# Reviewing a minibinder against Acinetobacter RutF

The site on RutF, an Acinetobacter NADH-FMN oxidoreductase of the flavin reductase (DIM6/NTAB) family, posed a problem of mixed chemistry. Its leucines and tyrosine lay among acidic side chains, amides and exposed backbone. A binder had to cover the nonpolar surface while compensating the polar groups for any water it displaced.

Target sequence: MSRLCMQPNLVLNTQDIGLRLLASDLDGRKWRDTMANFASGVTIITSLDELGNAVGSTVSAFSSLSLDPMLLLVCLDNRSRTLGHIQRQENFAVNILSKDQKEMAFLCGSKSNDKFDCIEYVLGQYGLPLLKNTCVSIECELTAVHDGGDHKILVGKPLSLLQTDMQLPLIFHKGQFI

Starting 72-residue minibinder: MTIEEELELIYQQAKRMLKALKAEGIKNLELYVERIERRMRRAGDRNGEEGKKLAEEYVKKLREALEELEKQ

Predicted starting complex, target first:
């Protein structure tokens, strides 16, 4: 009957499906705000310095990558001291935080040089710091490093998998820990 | 840093870590040692034939340290 409805799946513009334009020019703040709609878990990536002391940084840019071979990735800021230590050690641990660990996430997201003075950890089978009371801790061999703008993408091969049965994960969404 | 200095640092850190792992109750130290041996060999491979020979000397030293630690 209607001859003008030739493409029934085509929408006319983004407002027809409830999307609104935030800005005509992209900037870093609008970028971060838009990305924050993607809820994520929270990790602390740990390794060792040259003296064998624990180092680490809070990272939400984590993903499983592959089943065969088993691989994961994390993204670390190029300015991160933890990144340099991981590259020298050629290993790192992923500590997936539980709901009650947001203070630890704040501390390890800071640039303080002594942040691990107050953090309890044990050594894993491969000698890496594993934080207490996490949901999951994974020791990894560093297998590749790729450039990603102002970050590096670190590919890790898991060496050990540890999990607790009763911890709810810490979630980061819209700039807030939930 | 020279390849010898790099391997010596890896070796000394590994010796300290073996003691710490044993004190933590880790029973199978072989998994850790195998990881360090691969790291030593990669360092050697980046440094030609002399580096490869030196890495194997350090692998042997690390194995001797593990044996000694396990005897108490």
């Amino acid at each position: 009957m209607s001859r003008l409805c030739m493409q029934p799946n085509l929408v006319l513009n983004t407002q027809d499906i409830g999307l609104r334009l935030l800005a005509s020019d992209l900037d870093g703040r609008k970028w971060r705000d838009t990305m924050a709609n993607f809820a994520s878990g929270v990790t602390i990536i740990t390794s060792l310095d040259e003296l064998g002391n624990a180092v680490g940084s809070t990272v939400s840019a984590f993903s499983s990558l592959s089943l065969d071979p088993m691989l994961l990735l994390v993204c670390l800021d190029n300015r991160s001291r933890t990144l340099g230590h991981i590259q020298r050690q050629e290993n790192f641990a992923v500590n997936i935080l539980s709901k009650d660990q947001k203070e630890m996430a704040f501390l390890c997201g800071s640039k303080s040089n002594d942040k691990f003075d107050c953090i309890e950890y044990v050594l894993g089978q491969y000698g890496l710091p594993l934080l207490k009371n996490t949901c999951v801790s994974i020791e990894c061999e560093l297998t590749a490093v790729h450039d990603g703008g102002d970050h590096k993408i670190l590919v890790g091969k898991p060496l050990s998998l540890l999990q607790t049965d009763m911890q709810l994960p810490l979630i980061f969404h819209k700039g807030q820990f939930i | 840093m020279t390849i010898e200095e790099e391997l010596e640092l890896i070796y000394q850190q590994a010796k300290r870590m073996l003691k710490a792992l044993k004190a933590e109750g880790i029973k199978n130290l072989e998994l850790y040692v195998e990881r360090i041996e691969r790291r030593m060999r990669r360092a050697g491979d980046r440094n030609g034939e002399e580096g490869k020979k030196l890495a194997e000397e350090y692998v042997k030293k690390l194995r001797e340290a593990l044996e000694e630690l396990e005897k108490q």

All structures and binding outcomes described here were computed, and none was measured.

In the starting model, binder helix 1 placed Gln13 against target Asp49 and Gln89, Met17 against target Gly127, and Leu21 and Glu24 against target Leu123. The following loop and the start of helix 2 met target Gln125 and Tyr126. Further along, binder Arg35, Arg38, Arg39 and Arg42 faced a polar patch formed by target Arg88 to Asn91 and Glu141.

## R38F

Against the target, the R38F candidate was predicted to perform worse than the starting design. Binder Arg38, on helix 2, had formed a salt bridge with target Glu141, whereas the variant could not be placed reliably. A phenyl ring offers a carboxylate no charge partner, which may explain the decline.

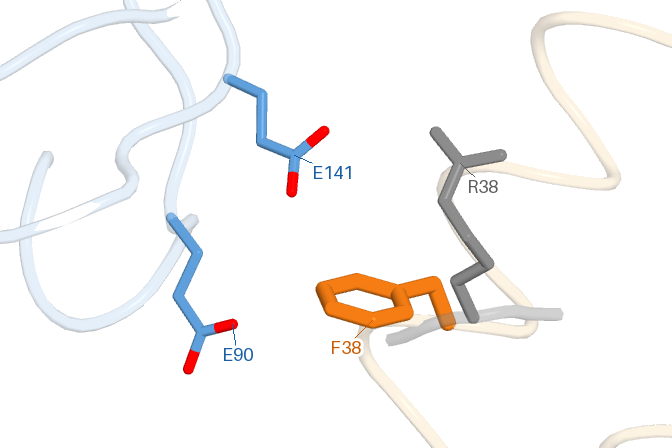
R38F near target Glu90 and Glu141, with the old side chain in gray, the new one in orange and target residues in blue. Only one of the repeated predictions is pictured each time, with dashes for its possible hydrogen bonds; the text counts only contacts that most of the models share.

## V59I

For V59I, the predicted affinity improved, and this candidate became the current lead. Binder position 59, on helix 3, kept no consistent contact with the target as either valine or isoleucine, so the contacts did not explain the gain. The extra carbon may have improved packing within the binder.

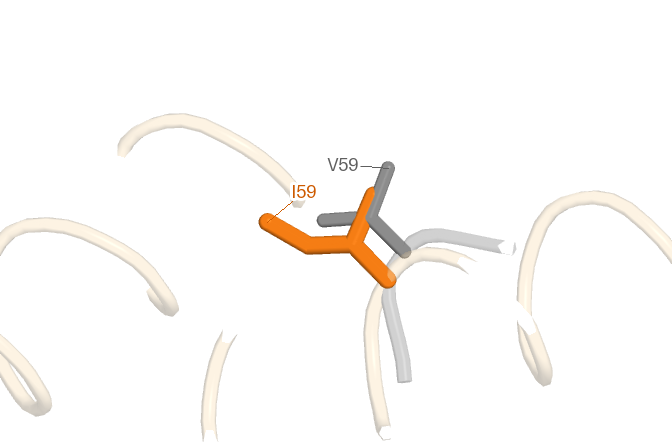
V59I, with no target residue close enough to be drawn.

## Q13K

The Q13K candidate was modelled as binding far more weakly than the current lead. Binder Gln13 had hydrogen-bonded to target Gln89 and the backbone of Asp49, and no dependable complex emerged with lysine. An amide both donates and accepts hydrogen bonds, so a charged group that only donates probably suited this spot poorly.

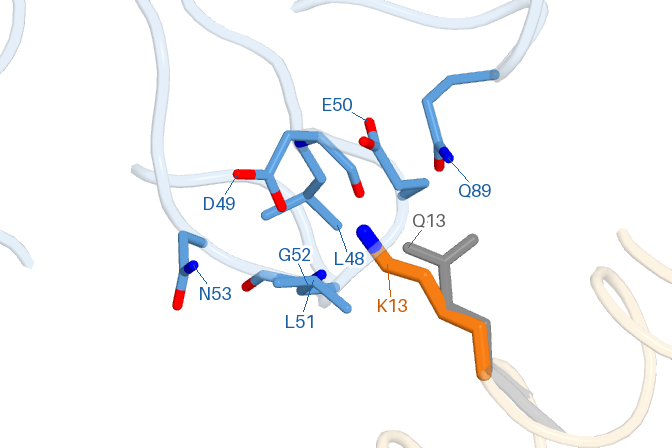
Q13K laid onto the earlier design's pose, near target Asp49, Glu50 and Gln89.

## E24L

In the predictions, E24L looked like a much worse binder than the current lead. Binder Glu24, on helix 1, had only grazed target Leu123, and the variant's position on the target was uncertain. Pairing leucine with leucine is chemically plausible, but hydrophobicity alone apparently did not serve here.

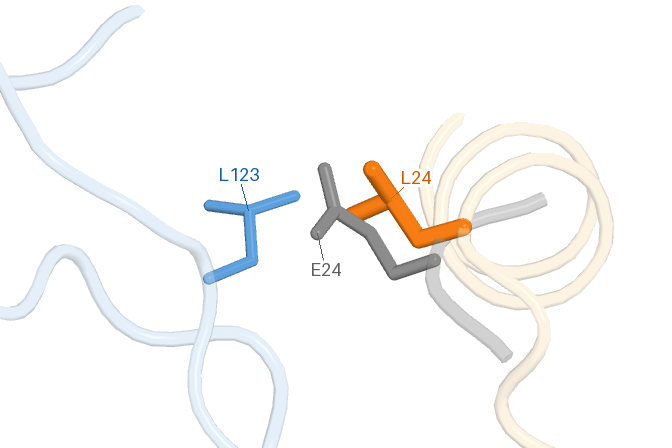
E24L beside target Leu123.

## R42D

The sequence containing R42D was predicted to bind far more loosely than the current lead. Binder Arg42 had formed salt bridges from helix 2 to target Glu90 and Glu141, while the variant had no convincing placement. Aspartate shortened the side chain and reversed its charge, probably turning attraction into repulsion.

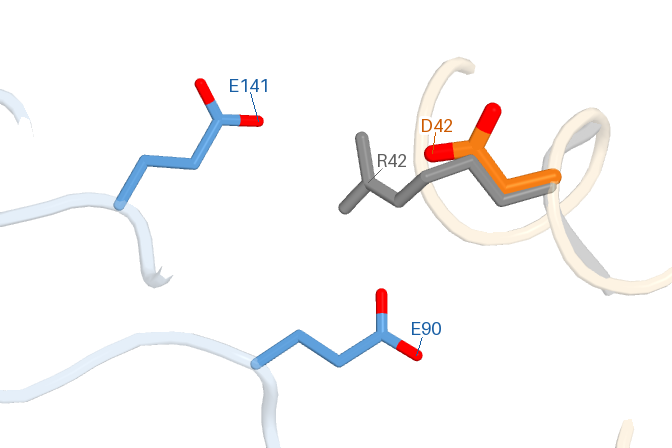
R42D laid onto the earlier design's pose, with target Glu90 and Glu141.

## R39K+R42N

The R39K+R42N candidate performed worse than the current lead in the modelling. Binder Arg39 had hydrogen-bonded to the backbone of target Arg88 and rested against Gln89, while binder Arg42 had paired with target Glu90 and Glu141. The new contacts could not be assigned with confidence. Lysine kept the charge and asparagine kept polarity, but losing either guanidinium group could have been responsible.

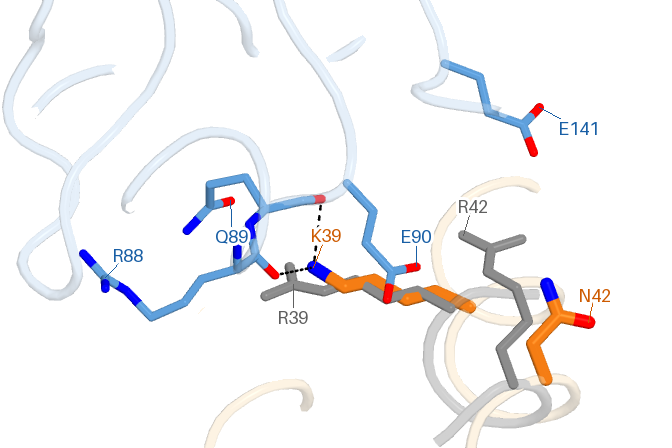
R39K+R42N with target Arg88, Gln89, Glu90 and Glu141.

## R35I

With R35I, the computed affinity declined. In the current lead, binder Arg35 lay against target Tyr126 and Glu141, but the isoleucine variant gave no trustworthy arrangement. Isoleucine branches next to the backbone, which may have suited this helical position or the opposing surface poorly.

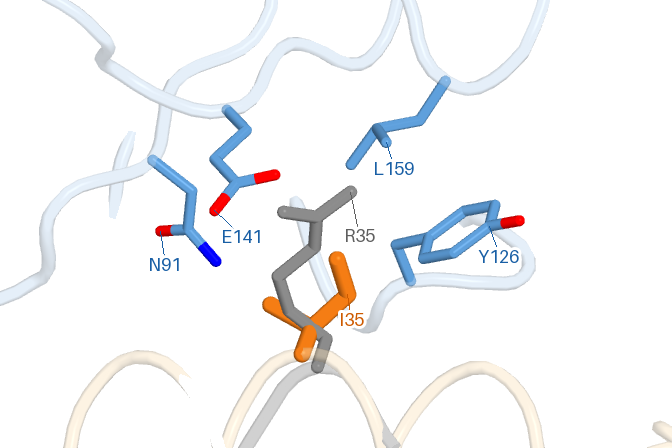
R35I with target Asn91, Tyr126, Glu141 and Leu159.

## E24Q

The E24Q candidate was predicted to bind far more strongly than the current lead and succeeded it, retaining V59I. Where binder Glu24 had brushed target Leu123, Gln24 packed against Val122 and Leu123 and hydrogen-bonded to the Leu123 backbone. Glutamine can donate a hydrogen bond, unlike charged glutamate or leucine, which plausibly explained its advantage over both.

Elsewhere, binder Leu21 gained packing against target Leu123, binder Tyr32 reached target Gly127, and binder Arg35 hydrogen-bonded to target Asn91. The backbone of binder Asn28 lost its hydrogen bond to target Gln125.

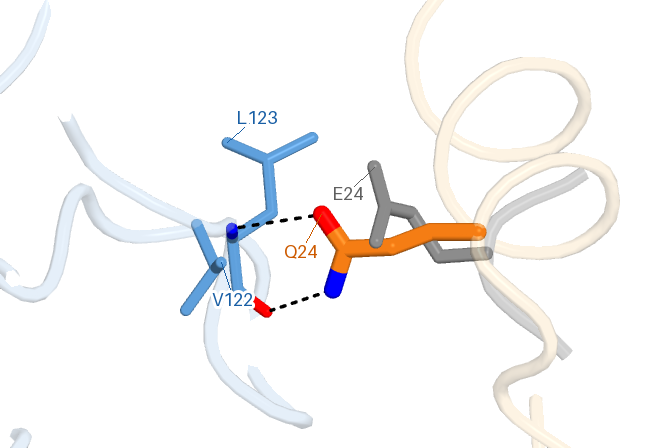
E24Q with target Val122 and Leu123.

## L9F

As modelled, L9F looked like neither a better nor a worse binder than the current lead, and it was not kept. Binder Leu9, on helix 1, had made no persistent target contact, whereas phenylalanine leaned against target Glu50. Setting a ring against a charged loop residue apparently added little.

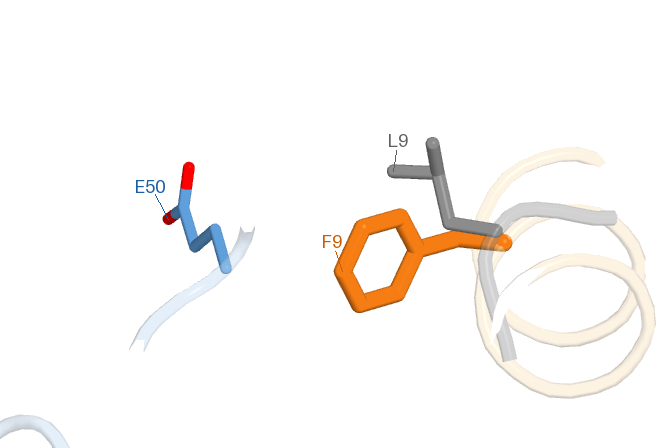
L9F beside target Glu50.

## N28P+Y32L

The sequence containing N28P+Y32L was expected to bind much more loosely than the current lead. In the binder loop, Asn28 had lightly touched target Gln125, and proline made no lasting contact. On helix 2, binder Tyr32 had covered target Tyr126 and Gly127, while leucine reached only Tyr126.

Binder Arg16 gained packing and hydrogen bonding with target Leu51, and binder Leu29 met target Gln125. However, binder Met17, Ile26 and Arg35 lost interactions with target Leu123, Gln125 and Asn91, respectively. A stiffer loop or the missing aromatic ring could have shifted the interface.

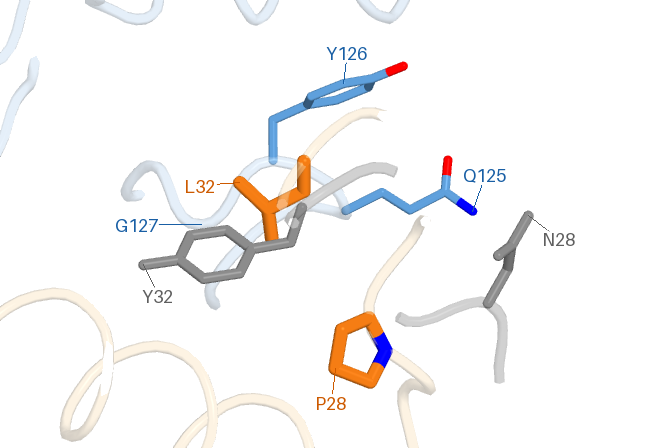
N28P+Y32L with target Gln125, Tyr126 and Gly127.

## L21Y

Against the target, L21Y was predicted to perform far worse than the current lead. Binder Leu21, on helix 1, had nestled against target Leu123 and Gly127, and with tyrosine the binding arrangement was unresolved. The larger, hydroxyl-bearing ring probably did not fit that space.

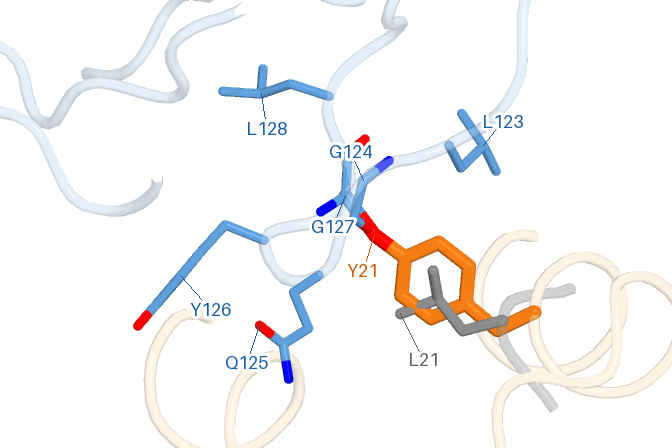
L21Y with the target segment from Leu123 to Leu128.

## I26T

For I26T, the predicted affinity fell below that of the current lead. Binder Ile26 had packed from the loop against target Gln125. Threonine held no stable contact, and binder Gln24 also lost its packing against target Val122. The smaller side chain may have been unable to span the gap.

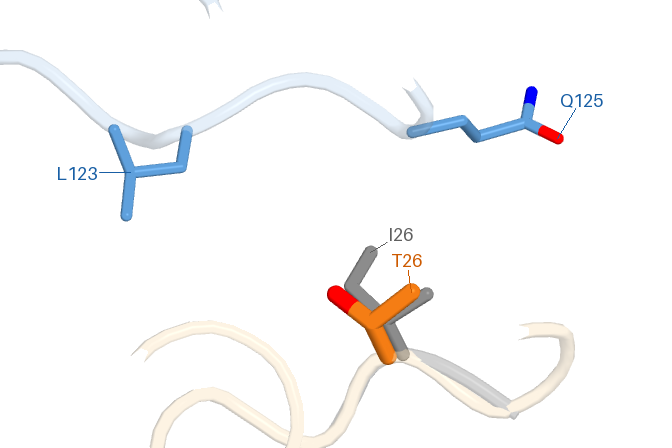
I26T with target Leu123 and Gln125.

## R39H

The R39H candidate was computed to bind far more weakly than the current lead. Binder Arg39 had lain along target Gln89 and hydrogen-bonded to the Arg88 backbone, but histidine yielded no reliable complex. Being shorter and mostly neutral, it probably could not reproduce that interaction.

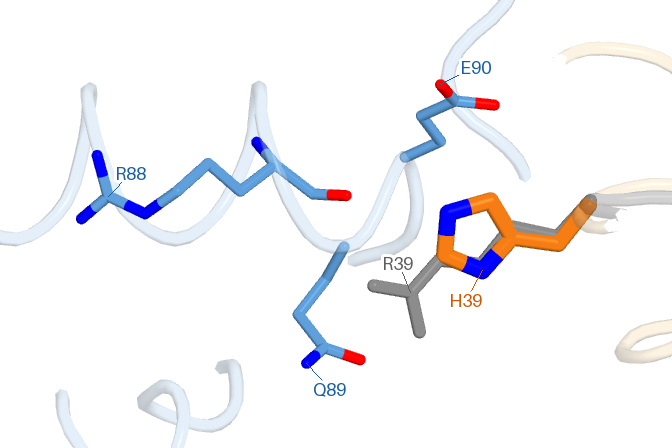
R39H laid onto the earlier design's pose, with target Arg88, Gln89 and Glu90.

## Q13E+L31P

In the modelling, Q13E+L31P looked like a far worse binder than the current lead. Binder Gln13 had hydrogen-bonded to target Asp49 and Gln89, and binder Leu31 had covered target Gln125 and Tyr126. The variant's contacts remained uncertain. Glutamate would bring negative charge near an acidic loop, and proline could distort helix 2, but their effects were not separated.

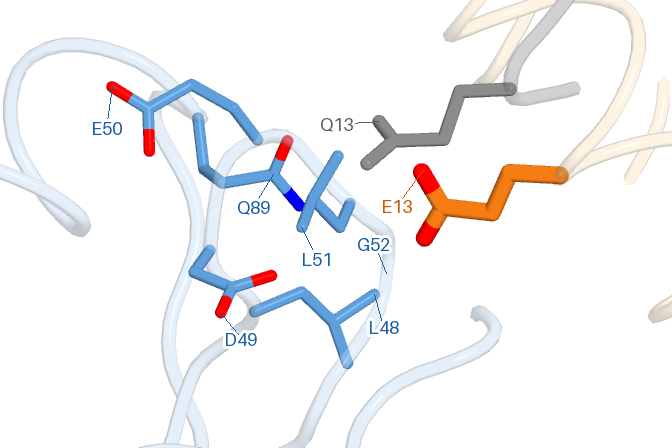
Q13E near target Asp49, Glu50 and Gln89.

## M17R+Q24S

The sequence containing M17R+Q24S was predicted to bind far more loosely than the current lead. On helix 1, binder Met17 had packed against target Leu123 and Gly127, while binder Gln24 had engaged target Val122 and Leu123. The variant could not be positioned with confidence. Charge on a nonpolar patch, serine's short reach, or both may have contributed.

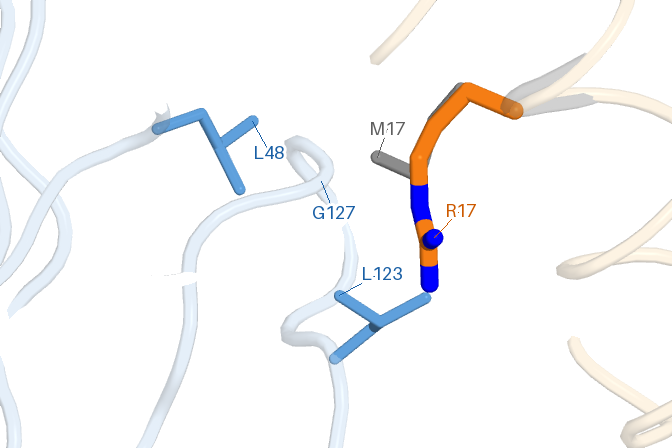
M17R laid onto the earlier design's pose, with target Leu48, Leu123 and Gly127.

## M17R

Alone, M17R performed far worse than the current lead in the predictions. Binder Arg17 kept methionine's contacts with target Leu123 and Gly127, adding packing against Leu48 and a hydrogen bond to the Gly52 backbone. Binder Arg16 and Asn28 gained hydrogen bonds to target Leu51 and Gln125, respectively. Meanwhile, binder Ile26 left target Gln125, and binder Arg35 lost its bond to the backbone of target Tyr126. The cost of partly burying a charge may have outweighed the added contacts.

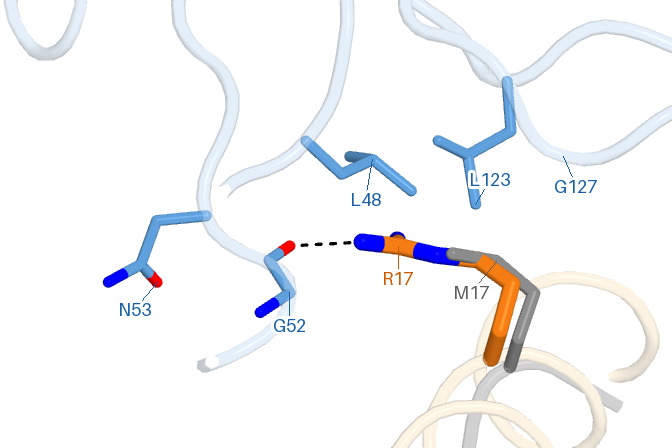
M17R with target Leu48, Gly52, Leu123 and Gly127.

## I26K+R35L

For I26K+R35L, the predicted affinity improved over the current lead, and both replacements were kept. Binder position 26 exchanged packing against target Gln125 for a hydrogen bond to the Leu123 backbone. Binder Arg35 had hydrogen-bonded to target Gln89, Asn91 and the Tyr126 backbone, whereas Leu35 packed against Tyr126, Glu141 and Leu159.

Binder Asn28 regained its backbone bond to target Gln125, and binder Arg39 bonded to the backbone of target Gln89. Binder Gln24 lost its contact with target Val122 and its hydrogen bond to Leu123, and binder Tyr32 left target Gly127.

Lysine may have supplied reach that threonine lacked, and leucine may have fitted the helix better than isoleucine did in an earlier background. Neither replacement was tested alone, so neither could be given the credit.

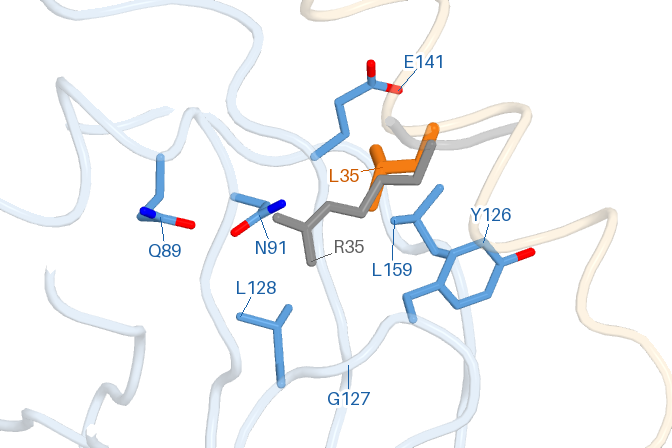
R35L with target Gln89, Asn91, Tyr126, Glu141 and Leu159.

## E24Q+I26K+R35L+V59I

The best design overall combined these replacements. It had a confidently modelled interface and was predicted to bind far better than the starting design.

Final sequence: MTIEEELELIYQQAKRMLKALKAQGKKNLELYVELIERRMRRAGDRNGEEGKKLAEEYIKKLREALEELEKQ

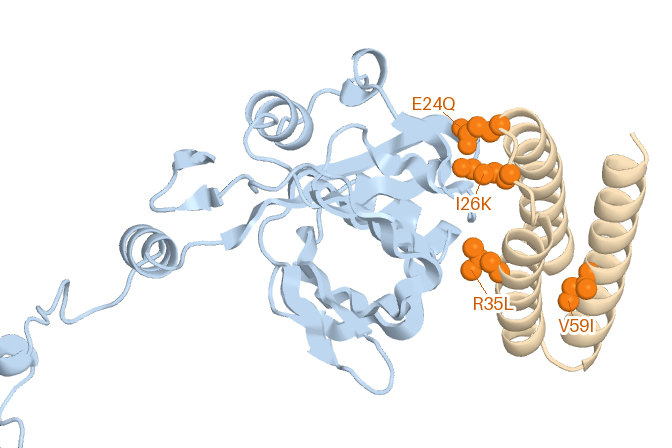
The whole final complex, with the target in pale blue, the binder in pale orange and side chains that differ from the start as orange spheres.

## What the predictions favored

On binder helix 1, the predictions favored an amide at position 13, facing target Asp49 and Gln89, and nonpolar Met17 and Leu21 around target Leu123. Glutamine at binder position 24 gave the only large gain, although its hydrogen bond did not persist in the final model, where binder Lys26 bonded to the backbone of target Leu123.

Around target Tyr126, they favored hydrophobic cover from binder Leu31, Tyr32 and Leu35, with Leu35 supported only alongside Lys26. Further along helix 2 they favored arginines. Binder Arg39 reached the backbone of target Arg88 and Gln89, while binder Arg38, Arg42 and the never-varied Arg46 met the acidic patch of target Glu90 and Glu141. Away from the interface, binder Ile59 was preferred to valine.

The predictions argued against charge at binder positions 13 and 17, tyrosine at 21, leucine at 24, threonine at 26, isoleucine at 35, and giving up the arginines at 38, 39 or 42. Prolines at 28 and 31 remained suspect, though each was tried only with another replacement. Added contacts alone did not ensure better predicted binding.